# Substitutions in a nanobody against a Photobacterium ganghwense SH3 domain-containing protein

Target, an SH3 domain-containing protein from Photobacterium ganghwense: MKLYKVTRQHRSEYPHPIHFAKGATLFVGEEYQGQEEWHNWFYCRTEDGAAGWVPEQIFKRITNDTAIALKSYTARELNVDEGDTLYGSTRMNGWIWCEFPNCSNKVETSGWVPIDNLTDACTLTQC

Starting nanobody (numbered sequentially, not by an antibody scheme): EVQLVESGGGLVQAGGSLRLSCAASGSISIILLMGWYRQAPGKQRVVVASISYEGYTDYSNSVKGRFTISRDNAKNTVYLQMNSLKPEDTAVYYCWLRTISGNKYWGQGTQVTVSS

Backbone model:
């Protein structure tokens, strides 16, 4: 994990982010071949009816229409304010999975934050 | 880049209806969220409604039950059906969107005027 500082606030306005466990069956639909430096996004549905855009590297296709999740995933985003300090781990398709180091008063303590809203704080404290 | 064009504004009597539309064009990645803000004269811009790619909607309390948001994902277009209009709904209505990368874009706005 690395230490990041938030340079611009982010608000999750995404009301029902898709989530599923490793090994879940996914129904795979529309592909987006984007401009991002990463892999494609696919519009997926879970067996319980949740839907959302999922990065290609999260799943393995079984048929044209179905896949198995290679890892647990959620599209949940984290609400952050300018000046917040976060631990960041996995980077995926322009997002970093982040968590608050001190989160006793937060409703959500972890989630995706856009890389563009963050700066590396390592040189100030940890390097 | 992304451009947003609103249409459907105008002058209407109290109790009337209008339908706003907003089409997004340009180099568009996945649009996760589309919605409407409004700004009355001398006031701050406030949320009216939003809709996700999946079809989940959210409304401010002041418009709930009177306004209906919808979207056409194939046309990258969002709509706002406004019924039972009141003079306090008078404002410039701004379309907005947010992409999967977190970037937000606003339109130039369309005037809605509700006369009493």
């Amino acid at each position: 994990m690395k230490l990041y500082k938030v340079t611009r606030q982010h608000r999750s306005e995404y009301p029902h982010p898709i989530h599923f466990a490793k090994g879940a069956t996914l129904f795979v639909g529309e592909e987006y071949q984007g401009q991002e430096e990463w892999h494609n996004w696919f519009y997926c549905r879970t067996e319980d009816g949740a839907a959302g855009w999922v990065p290609e590297q999260i799943f393995k296709r079984i048929t044209n229409d179905t896949a198995i999740a290679l890892k647990s995933y959620t599209a949940r985003e984290l609400n952050v304010d300018e000046g917040d300090t976060l631990y960041g781990s996995t980077r995926m398709n322009g997002w970093i999975w982040c968590e608050f180091p001190n989160c006793s008063n937060k409703v959500e303590t972890s989630g995706w934050v856009p890389i563009d809203n963050l700066t590396d704080a390592c040189t100030l404290t940890q390097c | 880049e992304v451009q947003l064009v609103e249409s459907g504004g105008g002058l209407v009597q109290a109790g009337g209806s209008l339908r706003l539309s907003c089409a997004a064009s340009g180099s568009i990645s996945i649009i996760l969220l589309m919605g409407w803000y409004r700004q009355a004269p001398g006031k701050q811009r406030v949320v009216v409604a939003s809709i996700s790619y999946e079809g989940y909607t959210d409304y401010s309390n002041s418009v709930k039950g009177r306004f209906t948001i919808s979207r056409d994902n194939a046309k990258n277009t969002v709509y706002l059906q406004m019924n039972s209009l009141k003079p306090e709904d008078t404002a410039v209505y701004y379309c907005w969107l947010r992409t999967i990368s977190g970037n937000k874009y606003w339109g130039q706005g369309t005037q809605v005027t509700v006369s009493s």

All structures and outcomes described here are computed predictions, not laboratory measurements.

## Leu33Ile and Asn103Leu

Binder Leu33, which lies in CDR1 against target Glu13 and Tyr14, becomes isoleucine. Asn103, a CDR3 residue with no stable target contact, becomes leucine. The design ranks higher than the start and becomes the current lead. Ile33 touches the same residues and Leu103 makes no lasting contact, so the contacts do not explain the gain.

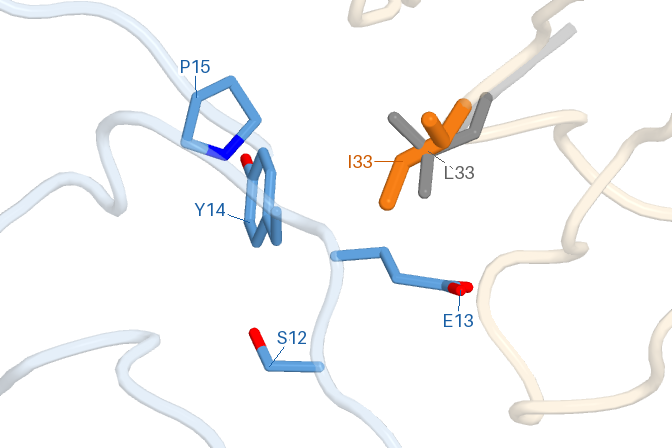
Leu33Ile, with the old side chain in gray, the new one in orange, and target Ser12, Glu13, Tyr14 and Pro15 in blue. Here and below, any dashes link polar atoms that lie close in one sampled model; the text counts only contacts that most of the models share.

## Ile30Val and Tyr53His

Valine replaces binder Ile30, which rests on target Tyr32 and Trp53. Histidine replaces CDR2 Tyr53, which hydrogen-bonds to target Glu30 and contacts Tyr43 and Trp53. The result is a large predicted loss. Val30 keeps its partners, but His53 only grazes target Tyr43, and neighboring CDR2 contacts with target Tyr14 and Pro15 disappear. Weaker CDR2 packing probably outweighs the contacts gained in the other loops.

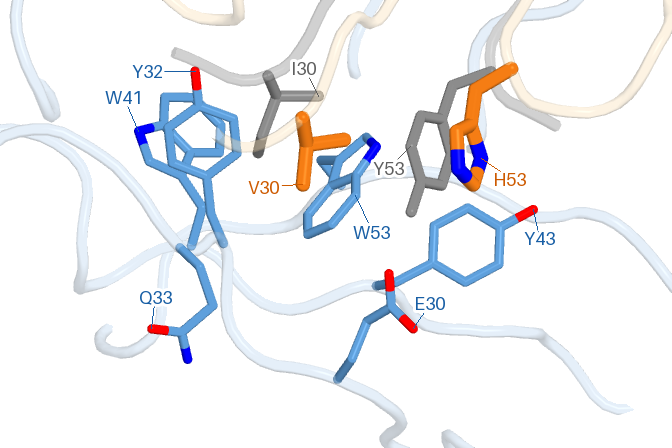
Ile30Val and Tyr53His with target Glu30, Tyr32, Tyr43 and Trp53.

## Thr99Val, Ser101Pro and Leu103Asn

These substitutions all fall in CDR3, where Ser101 touches target Trp38, while Thr99 and Leu103 have no steady partners. Together they are expected to enhance affinity, and they are carried forward as the current lead.

The pose shifts. Binder Val99 meets target Tyr32, binder Pro101 lies against target Trp38 and Trp53, and their backbones hydrogen-bond to target Trp53 and Trp95, respectively. CDR1 gains contacts with target Gln33, while binder Tyr53 keeps only target Tyr43. Valine and proline may stiffen the loop and suit this aromatic surface, although no single substitution can be credited.

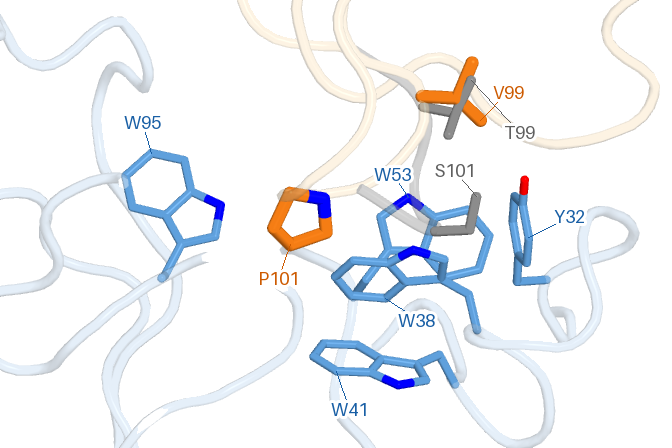
Ser101Pro and Thr99Val near target Tyr32, Trp38, Trp53 and Trp95, with the old binder laid onto the new pose.

## Ser50Phe and Arg98Lys

Binder Ser50, hydrogen-bonded to the backbone of target Glu13, becomes phenylalanine. Binder Arg98, which forms salt bridges with target Glu13 and Glu77 and touches Trp95, becomes lysine. The ranking is essentially unchanged, and the current lead stays. Lys98 retains only the Glu13 bridge, while Phe50 trades the hydrogen bond for packing against target Glu13 and Pro15. The conserved charge may suffice, or the new packing may offset the losses.

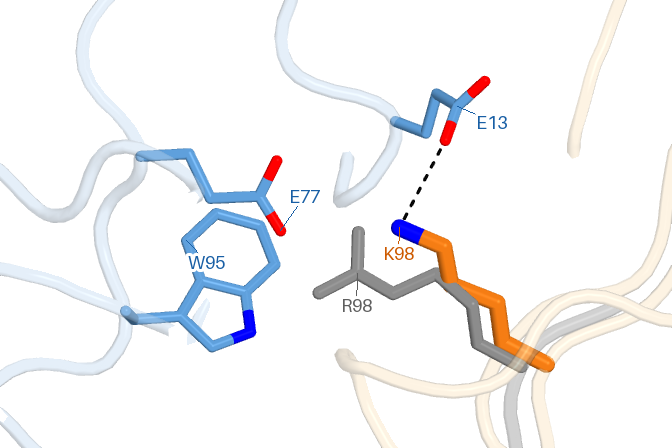
Arg98Lys with target Glu13, Glu77 and Trp95.

## Ile33Leu, Thr57Gly and Asp58Trp

This design restores leucine at binder Ile33, beside target Glu13 and Tyr14. It also alters CDR2 Thr57, which skims target Pro15, and Asp58, which rests against that proline. It ranks about level with the current lead and is not adopted. Leu33 keeps only Tyr14, while Gly57 and Trp58 meet Pro15 much as before, suggesting that this edge accepts varied side-chain sizes.

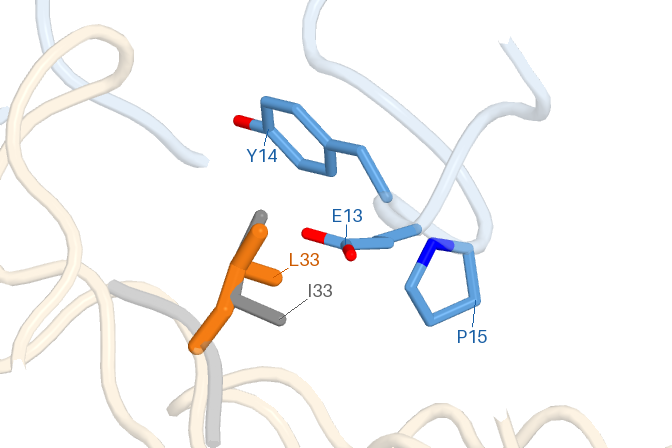
Ile33Leu with target Glu13, Tyr14 and Pro15.

## Ser29Asp, Ile100Tyr and Asn103Gly

Aspartate replaces binder Ser29, which contacts target Tyr32 and Trp53 and hydrogen-bonds to the Gln33 backbone. Tyrosine replaces binder Ile100, set among target Tyr32, Trp38 and Trp53, and glycine replaces the unengaged binder Asn103. The design ranks far lower and has no reliable pose. A charge or a larger ring may fit poorly among these aromatics, and glycine may loosen CDR3.

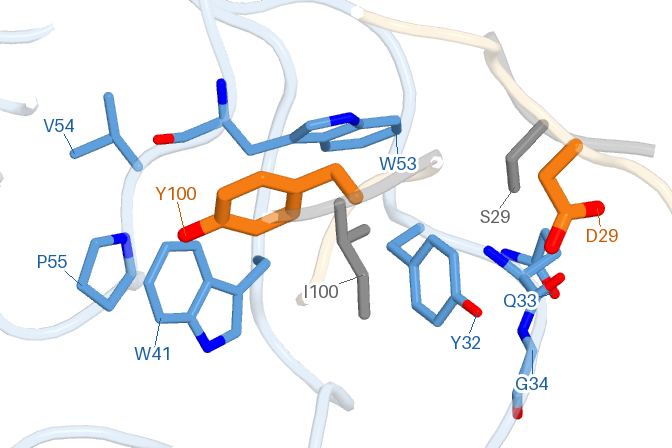
Ser29Asp and Ile100Tyr near target Tyr32, Gln33 and Trp53, with the variant laid onto the earlier design's pose.

## Ile30Leu, Ile33Leu and Tyr56Lys

Leucine replaces binder Ile30, now against target Glu30 and Tyr43, and binder Ile33, against target Glu13 and Tyr14. Lysine replaces CDR2 Tyr56, which covers target Pro15 and His16. Affinity is expected to fall sharply, and the binder cannot be placed with confidence. Since Leu33 is tolerated in earlier designs, altered branching at position 30 or the missing ring at 56 is the likelier cause.

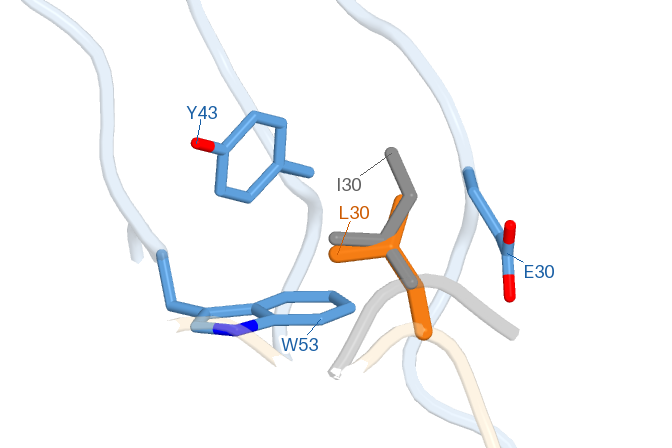
Ile30Leu with target Glu30, Tyr43 and Trp53.

## Ile33Trp and Ser50Val

Binder Ile33, on target Glu13 and Tyr14, becomes tryptophan, and binder Ser50, bonded to the Glu13 backbone, becomes valine. A large predicted loss follows, with no dependable pose. The Ser50Phe design tolerates losing the hydroxyl, so crowding by tryptophan seems more plausible, although valine may contribute.

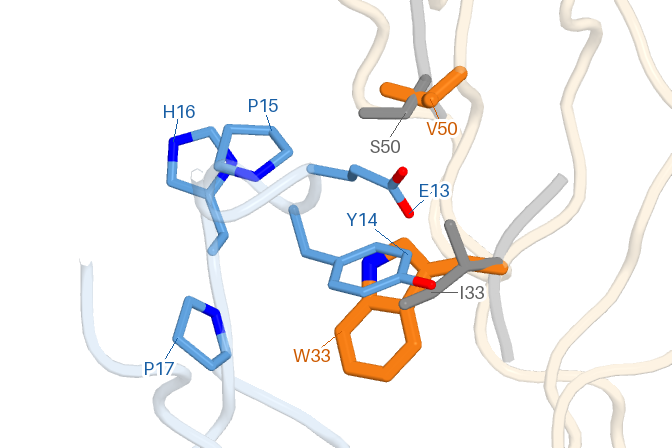
Ile33Trp and Ser50Val with the target loop from Glu13 to Pro17.

## Tyr53Asp and Tyr56Gln

Two CDR2 rings give way to smaller polar groups: Tyr53, which leans on target Tyr43, and Tyr56, which contacts target Pro15 and His16. This pair is expected to reduce affinity greatly. No trustworthy pose emerges, but aspartate and glutamine probably cannot replace the broad packing faces of tyrosine.

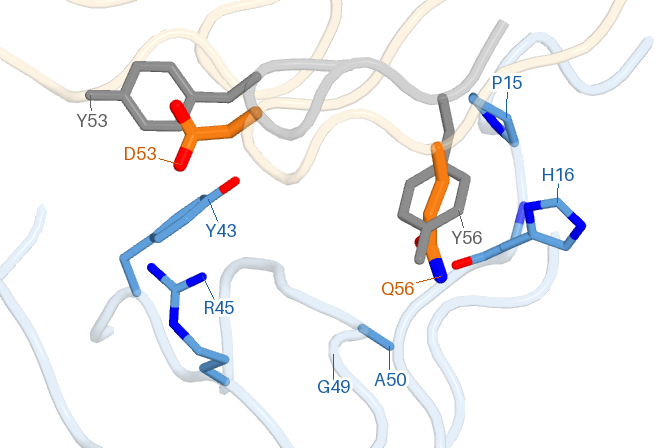
Tyr56Gln and Tyr53Asp with target Pro15, His16, Tyr43 and Arg45.

## Leu32Phe, Ile33Pro and Glu54Asp

Phenylalanine replaces binder Leu32, which touches target Tyr14 and Trp53, and proline replaces binder Ile33, beside target Glu13 and Tyr14. Aspartate shortens binder Glu54, which hydrogen-bonds to target Tyr43 and contacts Ala51. The design ranks far below the current lead, and its placement is uncertain. Proline may distort CDR1, and aspartate may not reach Tyr43.

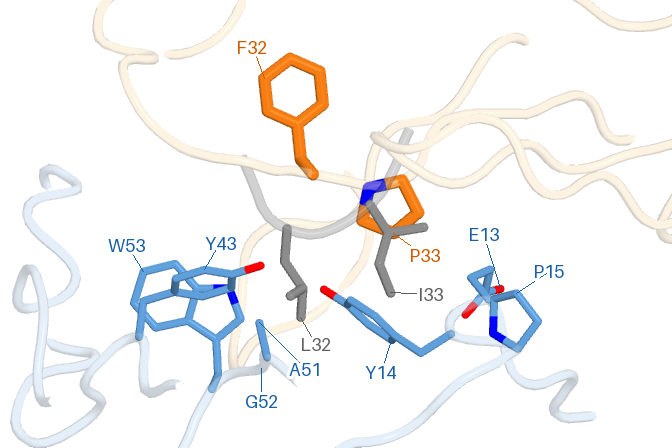
Leu32Phe and Ile33Pro with target Glu13, Tyr14, Tyr43 and Trp53.

## Asp58Leu, Trp96Tyr and Arg98Ile

These substitutions affect binder Asp58, on target Pro15; binder Trp96, on target Glu13; and binder Arg98, paired with target Glu13 and Glu77. The predicted loss is large. In a shifted pose, Leu58 and Tyr96 both engage Glu13, but Ile98 forms no salt bridge, and binder Ile33 and Ser50 lose their Glu13 contacts. Removing a positive charge beside two glutamates is the likeliest cause, consistent with the tolerance of lysine there.

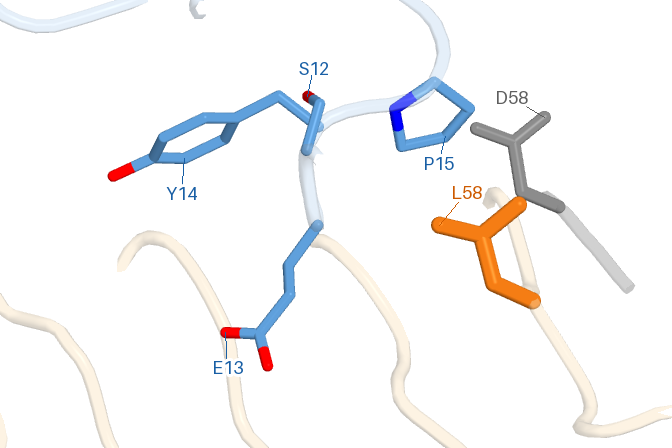
Asp58Leu with target Ser12, Glu13, Tyr14 and Pro15.

## Leu32Ile, Thr57Ser and Ile100Arg

Binder Leu32, against target Tyr14 and Trp53, becomes isoleucine, and binder Thr57, just reaching target Pro15, becomes serine. Arginine replaces binder Ile100 among target Tyr32, Trp38 and Trp53. The design ranks lower. Ile32 adds target Tyr43 and Ser57 changes little, but Arg100 loses Trp53, and binder Arg98 loses target Glu13 and Trp95. A long, charged side chain in the aromatic cluster may unsettle CDR3.

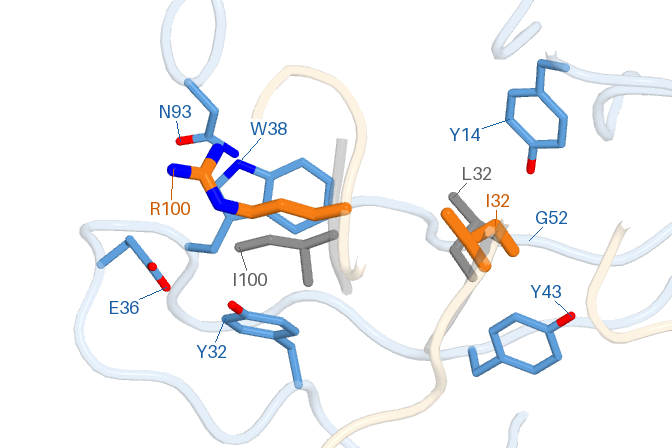
Ile100Arg and Leu32Ile with target Tyr14, Tyr32, Trp38 and Tyr43.

## Ile30Tyr and Pro101Trp

Tyrosine replaces binder Ile30, which contacts target Glu30 and Tyr43, and tryptophan replaces binder Pro101, which contacts target Trp38 and Trp53. Both old residues also make backbone hydrogen bonds to the target. The substitutions are expected to reduce affinity substantially and leave no credible pose. Either site may lack room for a large ring.

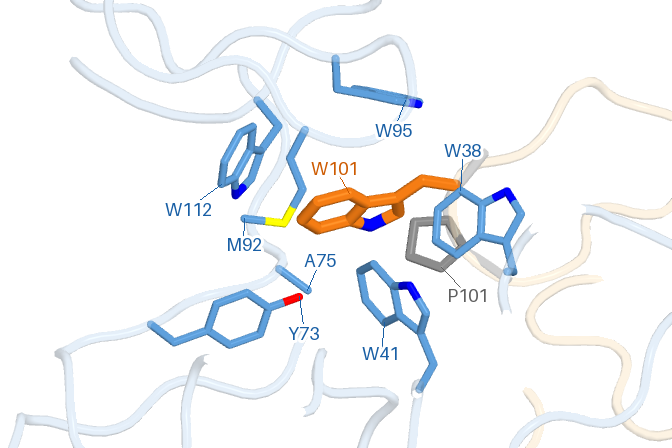
Pro101Trp with target Trp38, Trp41, Trp95 and Trp112.

## Leu32Thr, Asp58Glu and Lys104Tyr

Binder Leu32, on target Tyr14 and Trp53, becomes threonine, and binder Asp58, on target Pro15, becomes glutamate. CDR3 Lys104, salt-bridged to target Glu13, becomes tyrosine. The design ranks much lower, with its pose unresolved. Because position 58 accepts even tryptophan, reduced nonpolar surface at 32 or lost charge at 104 is the more probable reason.

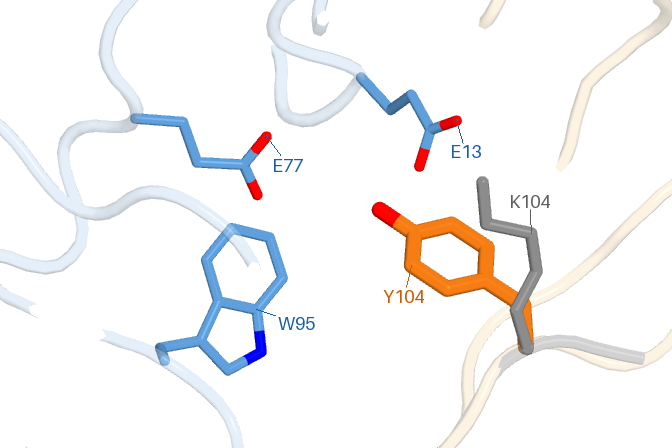
Lys104Tyr near target Glu13, Glu77 and Trp95, with the variant laid onto the earlier design's pose.

## Leu32Phe, Ser52Leu and Tyr53Phe

Phenylalanine replaces binder Leu32, against target Tyr14 and Trp53, and binder Tyr53, against target Tyr43. Leucine replaces CDR2 Ser52, which brushes target Pro15. The outcome is a predicted loss. Phe32 adds target Tyr43 and Gly52, and Leu52 reaches target Tyr14, but Phe53 scarcely meets Tyr43. Binder Ser29 and Ile33 also lose target Trp53 and Glu13, respectively, so the added bulk may displace neighboring contacts.

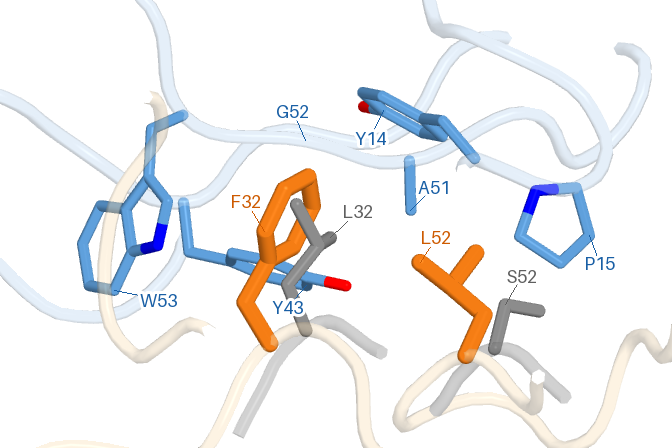
Leu32Phe and Ser52Leu with target Tyr14, Pro15, Tyr43 and Trp53.

## The final design and what the predictions favor

The best design carries Leu33Ile, Thr99Val and Ser101Pro, with position 103 back at asparagine. It ranks far higher than the start, and its predicted interface is moderately confident.

Final sequence: EVQLVESGGGLVQAGGSLRLSCAASGSISIILIMGWYRQAPGKQRVVVASISYEGYTDYSNSVKGRFTISRDNAKNTVYLQMNSLKPEDTAVYYCWLRVIPGNKYWGQGTQVTVSS

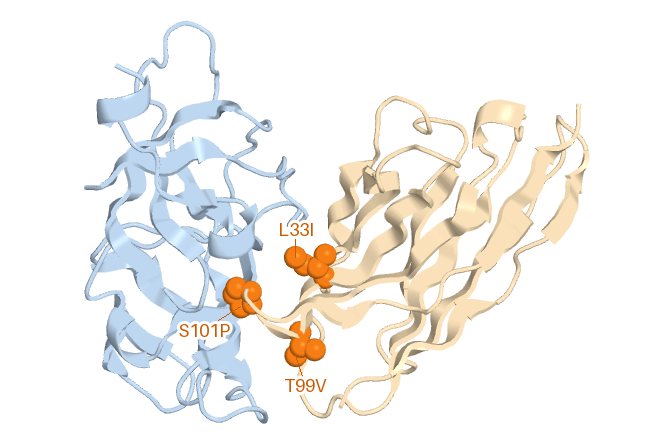
The whole final complex, with the target in pale blue, the binder in pale orange and the side chains that differ from the start as orange spheres.

Because every design combines substitutions, preferences at single positions are inferences. Against target Tyr32, Trp38 and Trp53, the predictions favor compact nonpolar side chains, namely binder Val99, Ile100 and Pro101, on a loop whose backbone can hydrogen-bond to the target. Near target Glu13 they favor positive charge, supplied by binder Lys104 and by arginine or lysine at 98.

In CDR1, they favor a small Ser29 and medium aliphatic residues at 30, 32 and 33. In CDR2, they favor Tyr53 and the hydrogen-bonding Glu54 beside target Tyr43, and Tyr56 over target Pro15 and His16. Binder positions 50, 57 and 58 appear more permissive.

The predictions argue against large rings at the closely packed CDR1 and CDR3 sites, new charges in the aromatic cluster, proline at 33, and removal of the CDR2 tyrosines or the CDR3 positive charges.